Client: What surface does this minibinder cover on the DUF4082 domain-containing protein from Sphingomonas montanisoli?

The target sequence is: MQIDETYANFALLAKVTVTTDLVGVQIGAYLNVTGDTPIIAIRSETHFVAHQFTTRSGSSWSFFVQAFNADGTLASGADITCYVYDKPWALVGPFGYGLAVWDAAGALTFHSSRRYLRVEALLTGADYRTSLPAATYPAGRTYAVIPAKLIGTIDVDSVASGSIGEYINSFFMQILGFKFGATTLSGADCLAVEDVQTSTTPNIPEHYDYVDYAYLVVDVTHQ

The 64-residue starting binder is: MKVFKLKRNNIVQFLVLEDDGDLYGIEVEYDDDNDIINGPFFDDLSEEEKEVFRELKRKKLESQ

Computed backbone of the complex, before any changes:
């Protein structure tokens, strides 16, 4: 997903609270929606939260989100509030009475009865590990975050186990998590994946840094 | 583009990392013969993903 000023017309498709658990191979939660180009904003007041990956099949979209304890370890049983926005023409149901706008191709671009994405800030930085995100906001408003892409690191490694022909292979993913207080937004470096296995075939070591960051803070008050 | 795999029991999850940092996931469940029983069809997997299942079948044959 690319974050820029063109999201001004996105409208709220869904607001859903998901609860994390072991699902398949990871601890987290899937949020499933039908849409055109849906985007997800996430919020928690109790945990650091992150959006790890998206799966798409046609118009079916699945967002995988995770929650983390204060020490950056994965949390199961944690609630994550998700706000899903999409292009106005992707929203279904009765529009009711109101003002509507269509483009030249006939696609709905605005309807006065919809709740729209309200961007409060675009925040960027060079390396989240050297200066974690922190921000303050006026009291009485509610906010969520839309991270652009992976903000984190991936480390693949291998070490000899001490037994001939045996290796300890690792895959670690760190991710930037976000947590809201009453008037604050805080970031943390969180351990999204910790996979350590023995094998007779060593991993080829590799390291990927996606630590320069961009994320939107959106006003979700009364949504 | 880079593909990583995570495995728990009989489930494999492929994580596909694009050069720009987009991350996509694909989850596949397989049986005791290492045949896919839930998820995308084998023929719809990338060659790298297919190789994971070829290796599983090869290792099972070597252990018999």
């Amino acid at each position: 997903m690319q974050i820029d000023e063109t999201y001004a017309n996105f409208a709220l498709l869904a607001k859903v609270t998901v609860t994390t658990d072991l699902v398949g191979v990871q601890i987290g939660a899937y949020l499933n929606v039908t849409g055109d180009t849906p985007i997800i904003a996430i919020r928690s007041e109790t945990h650091f939260v992150a959006h790890q990956f998206t799966t798409r099949s046609g118009s079916s979209w699945s967002f995988f989100v995770q929650a983390f304890n204060a020490d950056g370890t994965l949390a199961s049983g944690a609630d994550i509030t998700c706000y899903v926005y999409d292009k106005p023409w992707a929203l279904v149901g009765p529009f009711g009475y109101g003002l509507a706008v269509w483009d030249a191709a006939g696609a709905l671009t605005f309807h006065s009865s919809r709740r729209y994405l309200r961007v409060e800030a675009l925040l960027t930085g060079a390396d989240y590990r050297t200066s974690l995100p922190a921000a303050t906001y006026p009291a009485g408003r509610t906010y969520a975050v839309i991270p652009a892409k992976l903000i984190g690191t991936i480390d693949v490694d291998s070490v000899a186990s001490g037994s001939i022909g045996e290796y300890i292979n690792s895959f670690f993913m760190q991710i930037l998590g976000f947590k809201f207080g009453a008037t604050t937004l805080s970031g943390a470096d969180c351990l999204a994946v910790e996979d350590v296995q023995t094998s007779t075939t060593p991993n080829i070591p590799e390291h990927y840094d996606y630590v320069d960051y961009a994320y939107l803070v959106v006003d979700v008050t009364h949504q | 583009m880079k593909v990583f795999k995570l495995k728990r029991n009989n489930i494999v999850q492929f994580l596909v990392l694009e050069d720009d940092g987009d991350l996509y996931g694909i989850e596949v469940e397989y049986d005791d013969d290492n045949d896919i029983i839930n998820g995308p069809f084998f023929d719809d997997l990338s060659e790298e993903e297919k190789e994971v299942f070829r290796e599983l079948k090869r290792k099972k044959l070597e252990s018999q």

Consultant: It lays three strands across a largely hydrophobic surface made mostly of target strands. Binder F4, L6 and L15 gather around target F171, while binder Q13, L15 and L23 meet target F53. The binder's third strand also forms backbone hydrogen bonds with the target. Every structure and outcome here is a prediction, with no measured affinity behind it.

Client: Compare a design carrying K2V, D20W, G21H and E27M with the start. Which binds more tightly?

Consultant: The start, by a wide predicted margin. There, K2 rests on target Y208, D20 grazes target K149 and Y210, G21 pairs backbones with target L150, and E27 hydrogen-bonds to target Y30. Methionine is a poor substitute for that acceptor, and histidine may crowd the glycine's place. The variant has no reliable pose, so no single swap can be blamed.

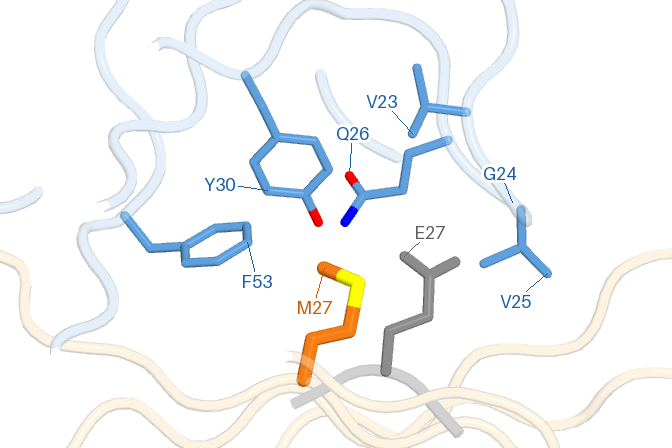
E27M near target Q26, Y30 and F53, with the old side chain gray, the new one orange and target residues blue. The close-ups each come from a single predicted structure, whose polar contacts are dashed; a bond that most other predictions lack is treated as absent in the text.

Client: If L6F, D22S and E27L were made, would binding suffer?

Consultant: Yes, it is predicted to suffer greatly. F6 keeps leucine's contacts with target V25, F171, V193 and D195 but loses Q26. S22 gives up a hydrogen bond to the backbone of target M1, and L27 cannot bond to target Y30. Binder L15 also loses contact with target F171, which suggests the larger ring disturbs nearby packing, though the lost bonds may matter too.

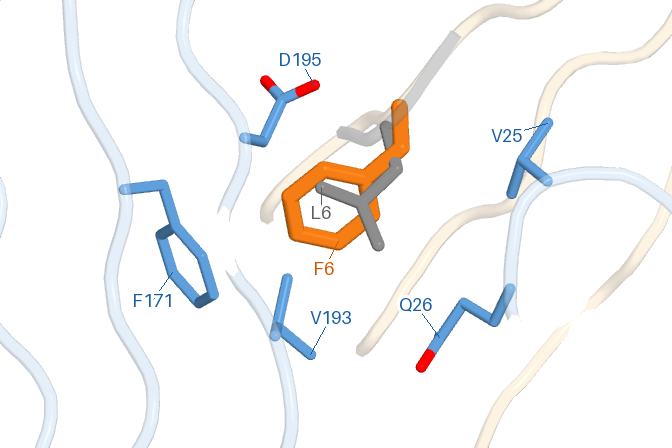
L6F among target V25, Q26, F171, V193 and D195.

Client: Is a design with E18N, D19K, Y24L and G25M going to bind worse?

Consultant: Yes, far worse in the prediction, with no dependable placement. E18 and Y24 only brush the target to begin with, whereas the backbones of D19 and G25 bond to target Y210 and T55, respectively. Glycine lets a strand approach closely, so a methionine side chain could obstruct it.

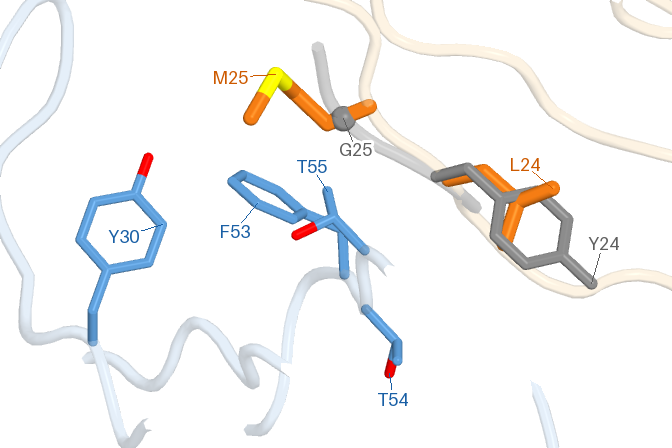
G25M and Y24L beside target Y30, F53, T54 and T55.

Client: If you tried Y24L alone, what would you anticipate?

Consultant: A decline in predicted binding, though a smaller one. Leucine skims target F53 and T54 just as tyrosine does, and binder G25 even gains a backbone bond with target T54. The contacts don't explain the loss.

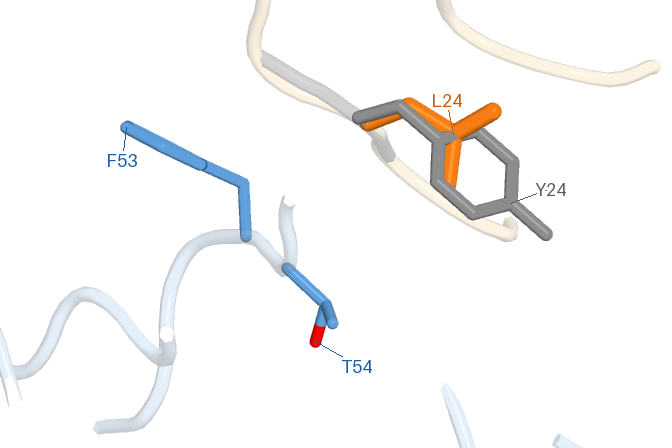
Y24L next to target F53 and T54.

Client: Does the L6Y, E18D and E27N design show enhanced affinity over the running best?

Consultant: No, predicted affinity is sharply diminished, and the pose is uncertain. L6 sits among target V25, F171 and V193, where tyrosine's bulk and hydroxyl may be hard to accommodate. The shorter asparagine might not reach target Y30 as E27 does. E18 has only a slight contact with target Y210 to lose.

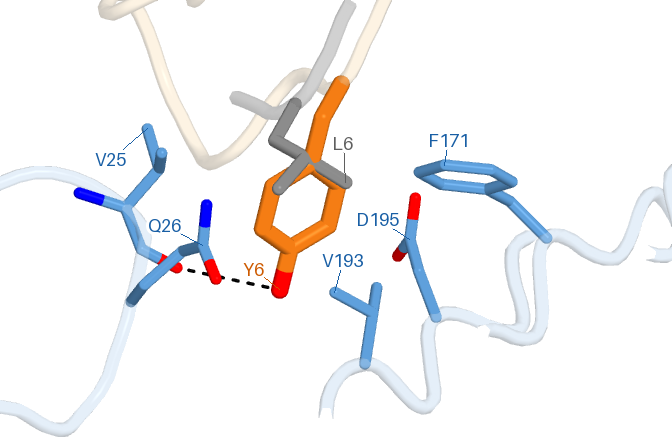
L6Y with target V25, Q26, F171, V193 and D195.

Client: Between L15N and the running best, which binds more tightly?

Consultant: The running best is predicted to, by far. L15 lies against the rings of target F53 and F171, and with asparagine the binder finds no convincing position. Since this swap stands alone, it is good evidence that these aromatics favor a hydrophobic partner over a small polar amide.

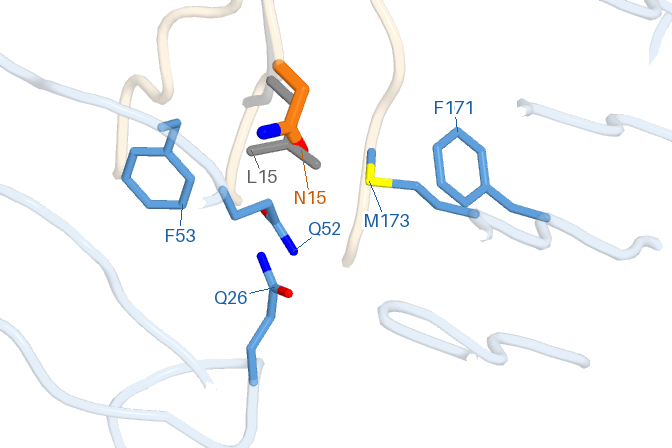
L15N facing target F53, F171 and M173.

Client: Would binding suffer with F4L, L17Y and D20Y?

Consultant: Yes, the computed loss is large, and the new contacts can't be trusted. F4 spans target I154, V156, F171 and Y208, a patch that leucine may underfill. L17 leans on target Y210 and D20 just reaches it, so tyrosines at both could crowd that area. These effects can't be separated here.

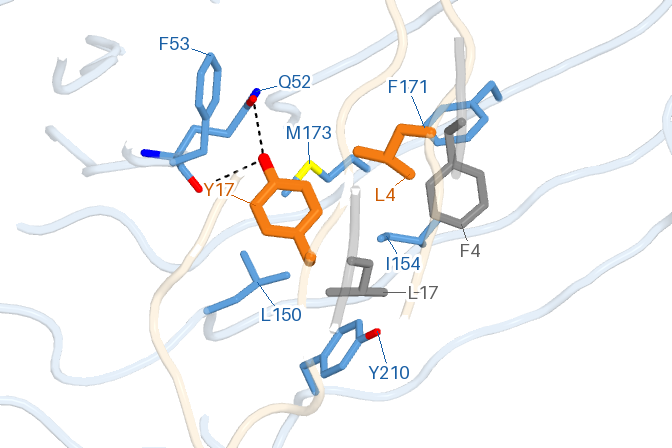
L17Y and F4L near target L150, I154, F171 and Y210.

Client: Will R8S, I11R, L17H and E27D together bind worse?

Consultant: Yes, much worse as modelled, with no settled pose. R8 lies along target L22 and V25, I11 against target G24 and V25, and L17 against target Y210. The swaps put smaller or more polar groups at these packing sites, while aspartate shortens the reach toward target Y30. Any of them could contribute.

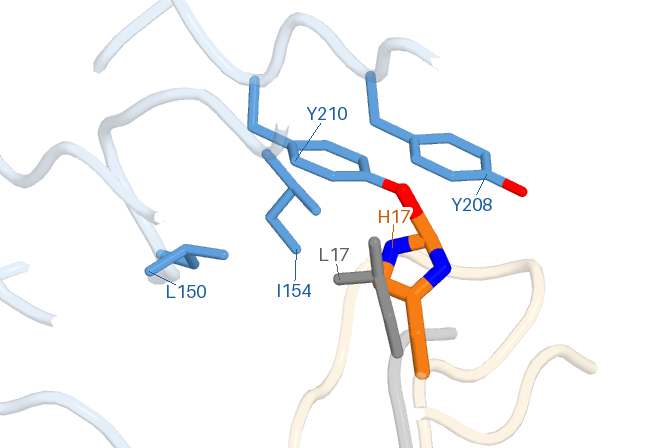
L17H among target L150, I154, Y208 and Y210.

Client: What would you anticipate from K7I, D22Y, Y24N and G25Y?

Consultant: A steep predicted decline, with the binder's position unresolved. K7 and Y24 make only marginal contacts, but D22 bonds to target M1 and the G25 backbone to target T55. An aromatic ring in place of that glycine plausibly pushes the strands apart, although the swap isn't isolated.

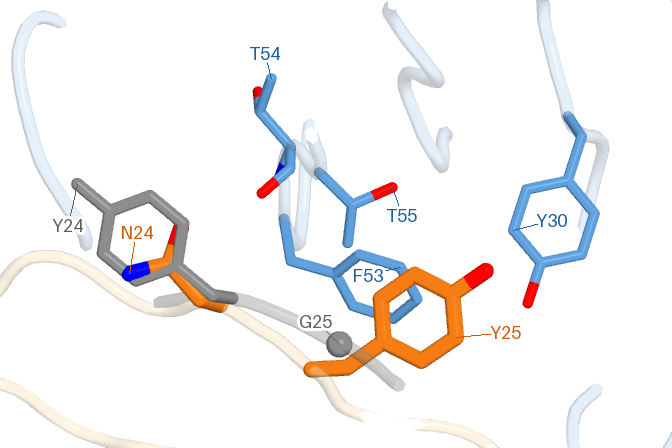
G25Y and Y24N beside target Y30, F53, T54 and T55.

Client: Does L15Y enhance affinity over the running best?

Consultant: No, expected affinity falls a long way. Tyrosine might seem a natural partner for target F53 and F171, yet no credible pose replaces leucine's packing there. Taken with L15N, this suggests the site needs both nonpolar character and moderate size.

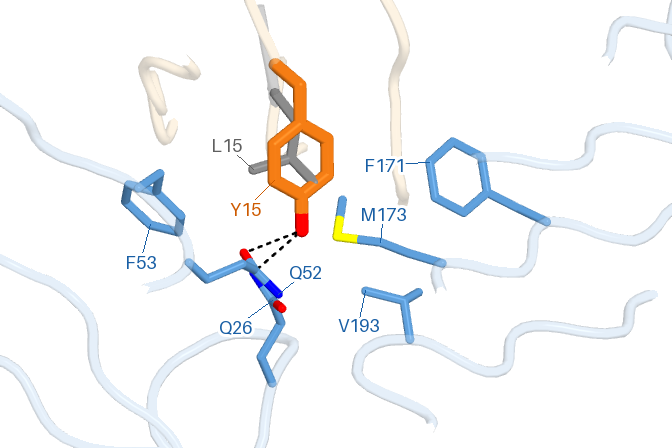
L15Y near target Q26, F53, F171 and M173.

Client: Set F4I, R8I and D22Y against the running best. Which is tighter?

Consultant: The running best, still the starting design, is predicted to be far tighter. The variant can't be placed reliably. Isoleucine may cover target I154, V156, F171 and Y208 less well than the F4 ring, but the design also replaces R8, which meets target L22 and V25, and D22, which bonds to target M1.

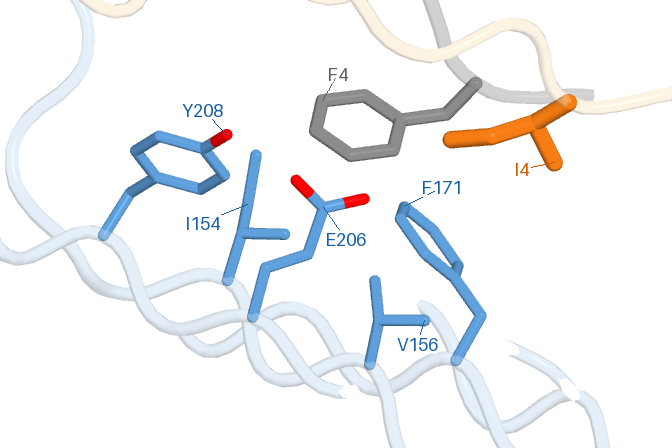
F4I, laid onto the earlier design's pose, with target I154, V156, F171 and Y208.

Client: If F41A were made, would binding suffer?

Consultant: No, predicted binding would actually improve. Position 41 is in the binder's first helix, and neither side chain makes lasting contact with the target, so the contacts offer no explanation. Removing the ring might let the binder's own fold settle differently. F41A is carried forward in the running best.

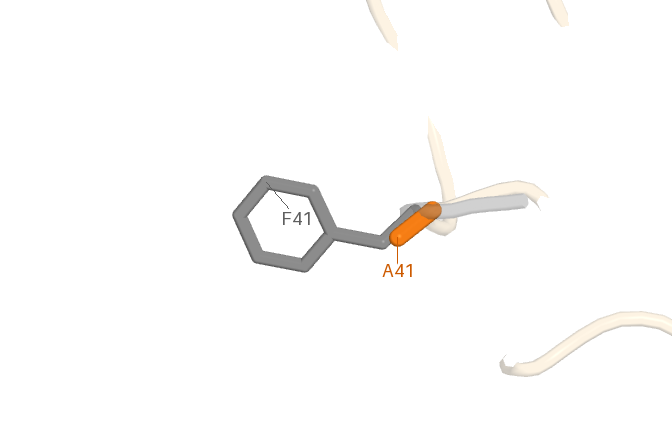
F41A in the binder, with no target residue close enough to draw.

Client: Is adding K2H, L15Q, L23N and G25Y going to make it bind worse?

Consultant: Yes, far worse by prediction, and no clear pose emerges. L23 normally nestles against target Q52, F53 and M173 while pairing backbones with T54. Making both it and L15 polar probably strips hydrophobic cover from target F53. The swaps also disturb K2 at target Y208 and add bulk at G25, so the cause may be shared.

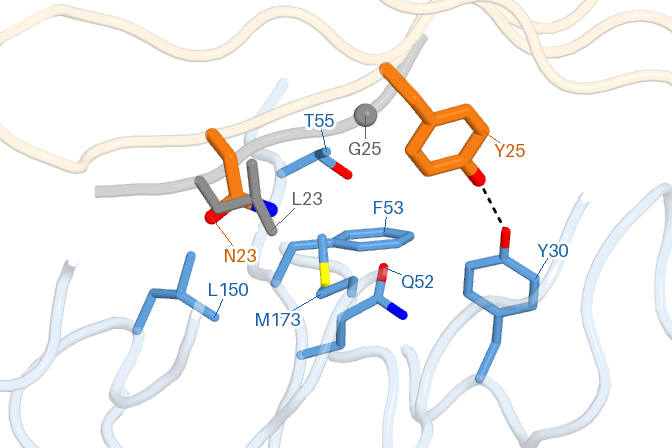
L23N and G25Y with target Q52, F53, T55 and M173.

Client: What outcome would you expect from D22E, Y24L, N34G and V52Y?

Consultant: An improvement in predicted binding, which the contacts don't account for. E22 loses the bond to target M1, L24 still only skims target F53 and T54, and binder L15 loses contact with target F171. Binder positions 34, in a loop, and 52, in the second helix, have no stable target contact before or after. Y24L is unfavorable alone in the starting design, so its effect may be outweighed or depend on context. All four swaps join F41A.

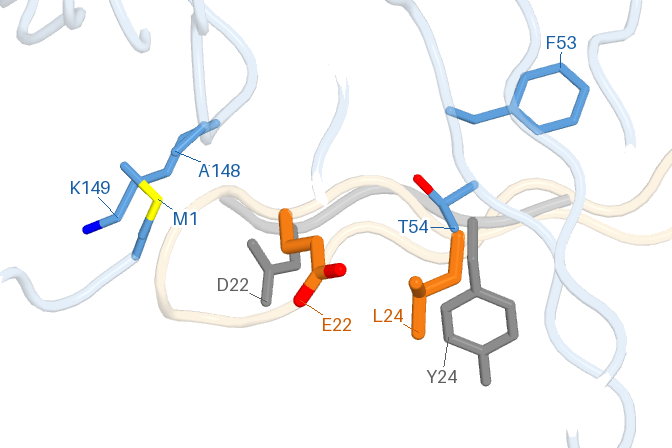
Y24L and D22E near target M1, F53, T54 and K149.

Client: Do K5I, Y30I and K57L enhance affinity over that running best?

Consultant: Yes, modelled affinity is enhanced. None of the old side chains holds the target steadily, and of the new ones only I5 grazes it, at D195. Elsewhere, binder L15 regains target F171, binder D44 hydrogen-bonds to target S57, and the backbone of binder S63 bonds to target S199. The more hydrophobic residues may reposition the helices, though none earns individual credit. All three are kept.

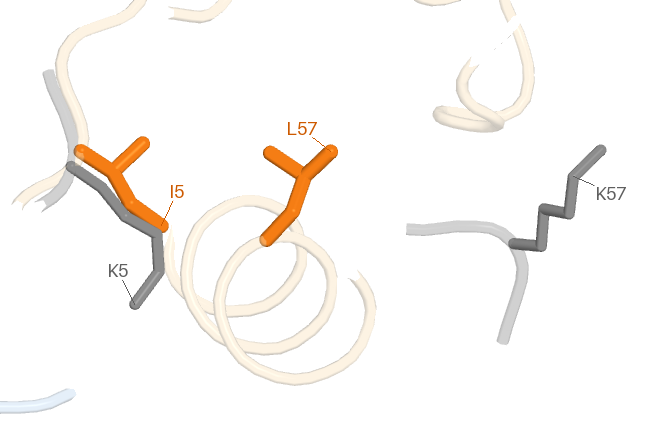
K5I and K57L, with no target residue near enough to be shown.

Client: Compare S63R with the running best. Which binds more tightly?

Consultant: Neither, as they look equivalent in the prediction. S63, in the second helix, hydrogen-bonds to target S199 and T200. Arginine keeps the backbone bond to S199, loses the others and rests against target T201. The new packing may offset the lost bonds, and serine stays.

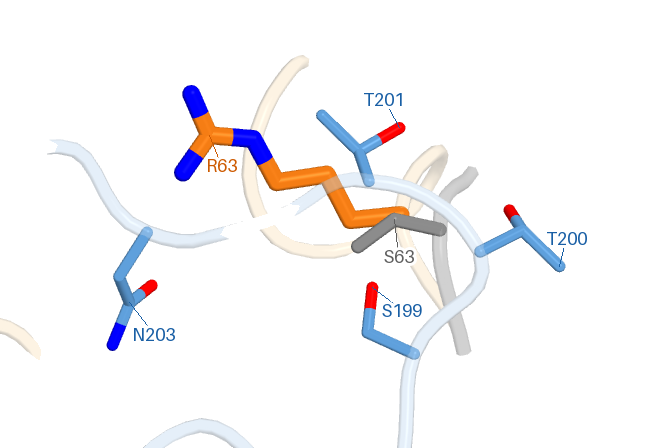
S63R beside target S199, T200 and T201.

Client: Would binding suffer with Q64T?

Consultant: No, it is expected to hold steady. The binder's terminal glutamine brushes target Q197 and T198, and threonine brushes only T198. Such light contact probably contributes little either way, and the running best keeps Q64.

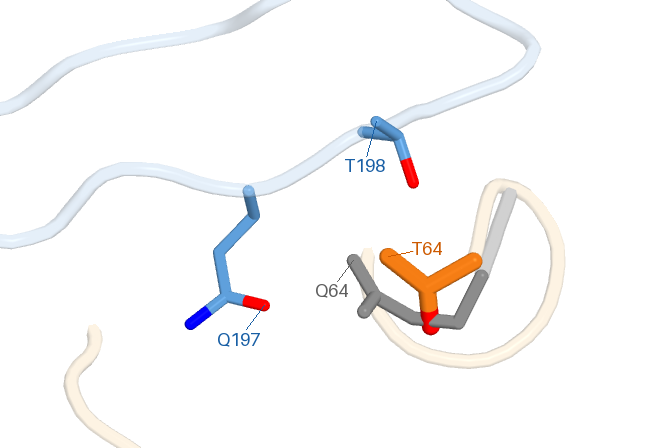
Q64T next to target Q197 and T198.

Client: Is a design with L15A, E18Q and E62Y going to bind worse?

Consultant: Yes, it is predicted to be worse. Alanine loses leucine's packing against target F53 and F171, while binder positions 18 and 62 keep their faint contacts with target Y210 and T200, respectively. L15A is the likeliest cause, in line with the other swaps there, though it isn't isolated.

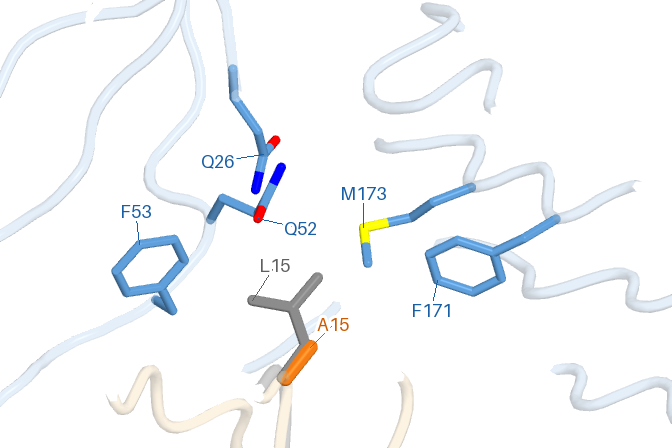
L15A facing target F53, F171 and M173.

Client: Which design is best overall?

Consultant: The one carrying K5I, D22E, Y24L, Y30I, N34G, F41A, V52Y and K57L. It is predicted to bind far better than the start, with a confidently modelled interface.

Its sequence is: MKVFILKRNNIVQFLVLEDDGELLGIEVEIDDDGDIINGPAFDDLSEEEKEYFRELLRKKLESQ

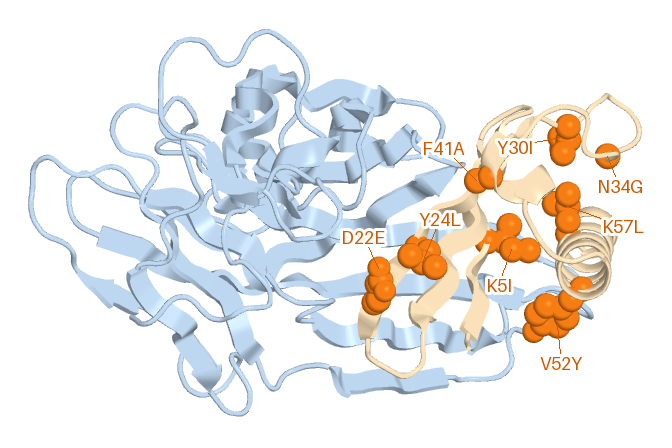
The whole final complex, with the target pale blue, the binder pale orange and side chains that differ from the start as orange spheres.

Client: So what does this target want from a binder?

Consultant: The predictions favor well-fitted hydrophobic side chains over target F53 and F171. Leucine at binder position 15 has the clearest support, since asparagine and tyrosine each fare badly alone. Combined swaps suggest keeping the aromatic F4, leucines at 6, 17 and 23, and E27 for its bond to target Y30. They also favor glycines at binder 21 and 25, where the backbone bonds to target L150, T54 and T55. Binder Q13, never swapped, adds hydrogen bonds to target Q26 and Y30, while binder K2, R8 and I11 extend the packing.

The predictions disfavor polar or resized side chains in that hydrophobic center, and bulk at those glycines. The gains come with swaps mostly outside the interface, so they favor preserving the central contacts while varying the supporting fold, with binder D44 and S63 adding hydrogen bonds from the helices.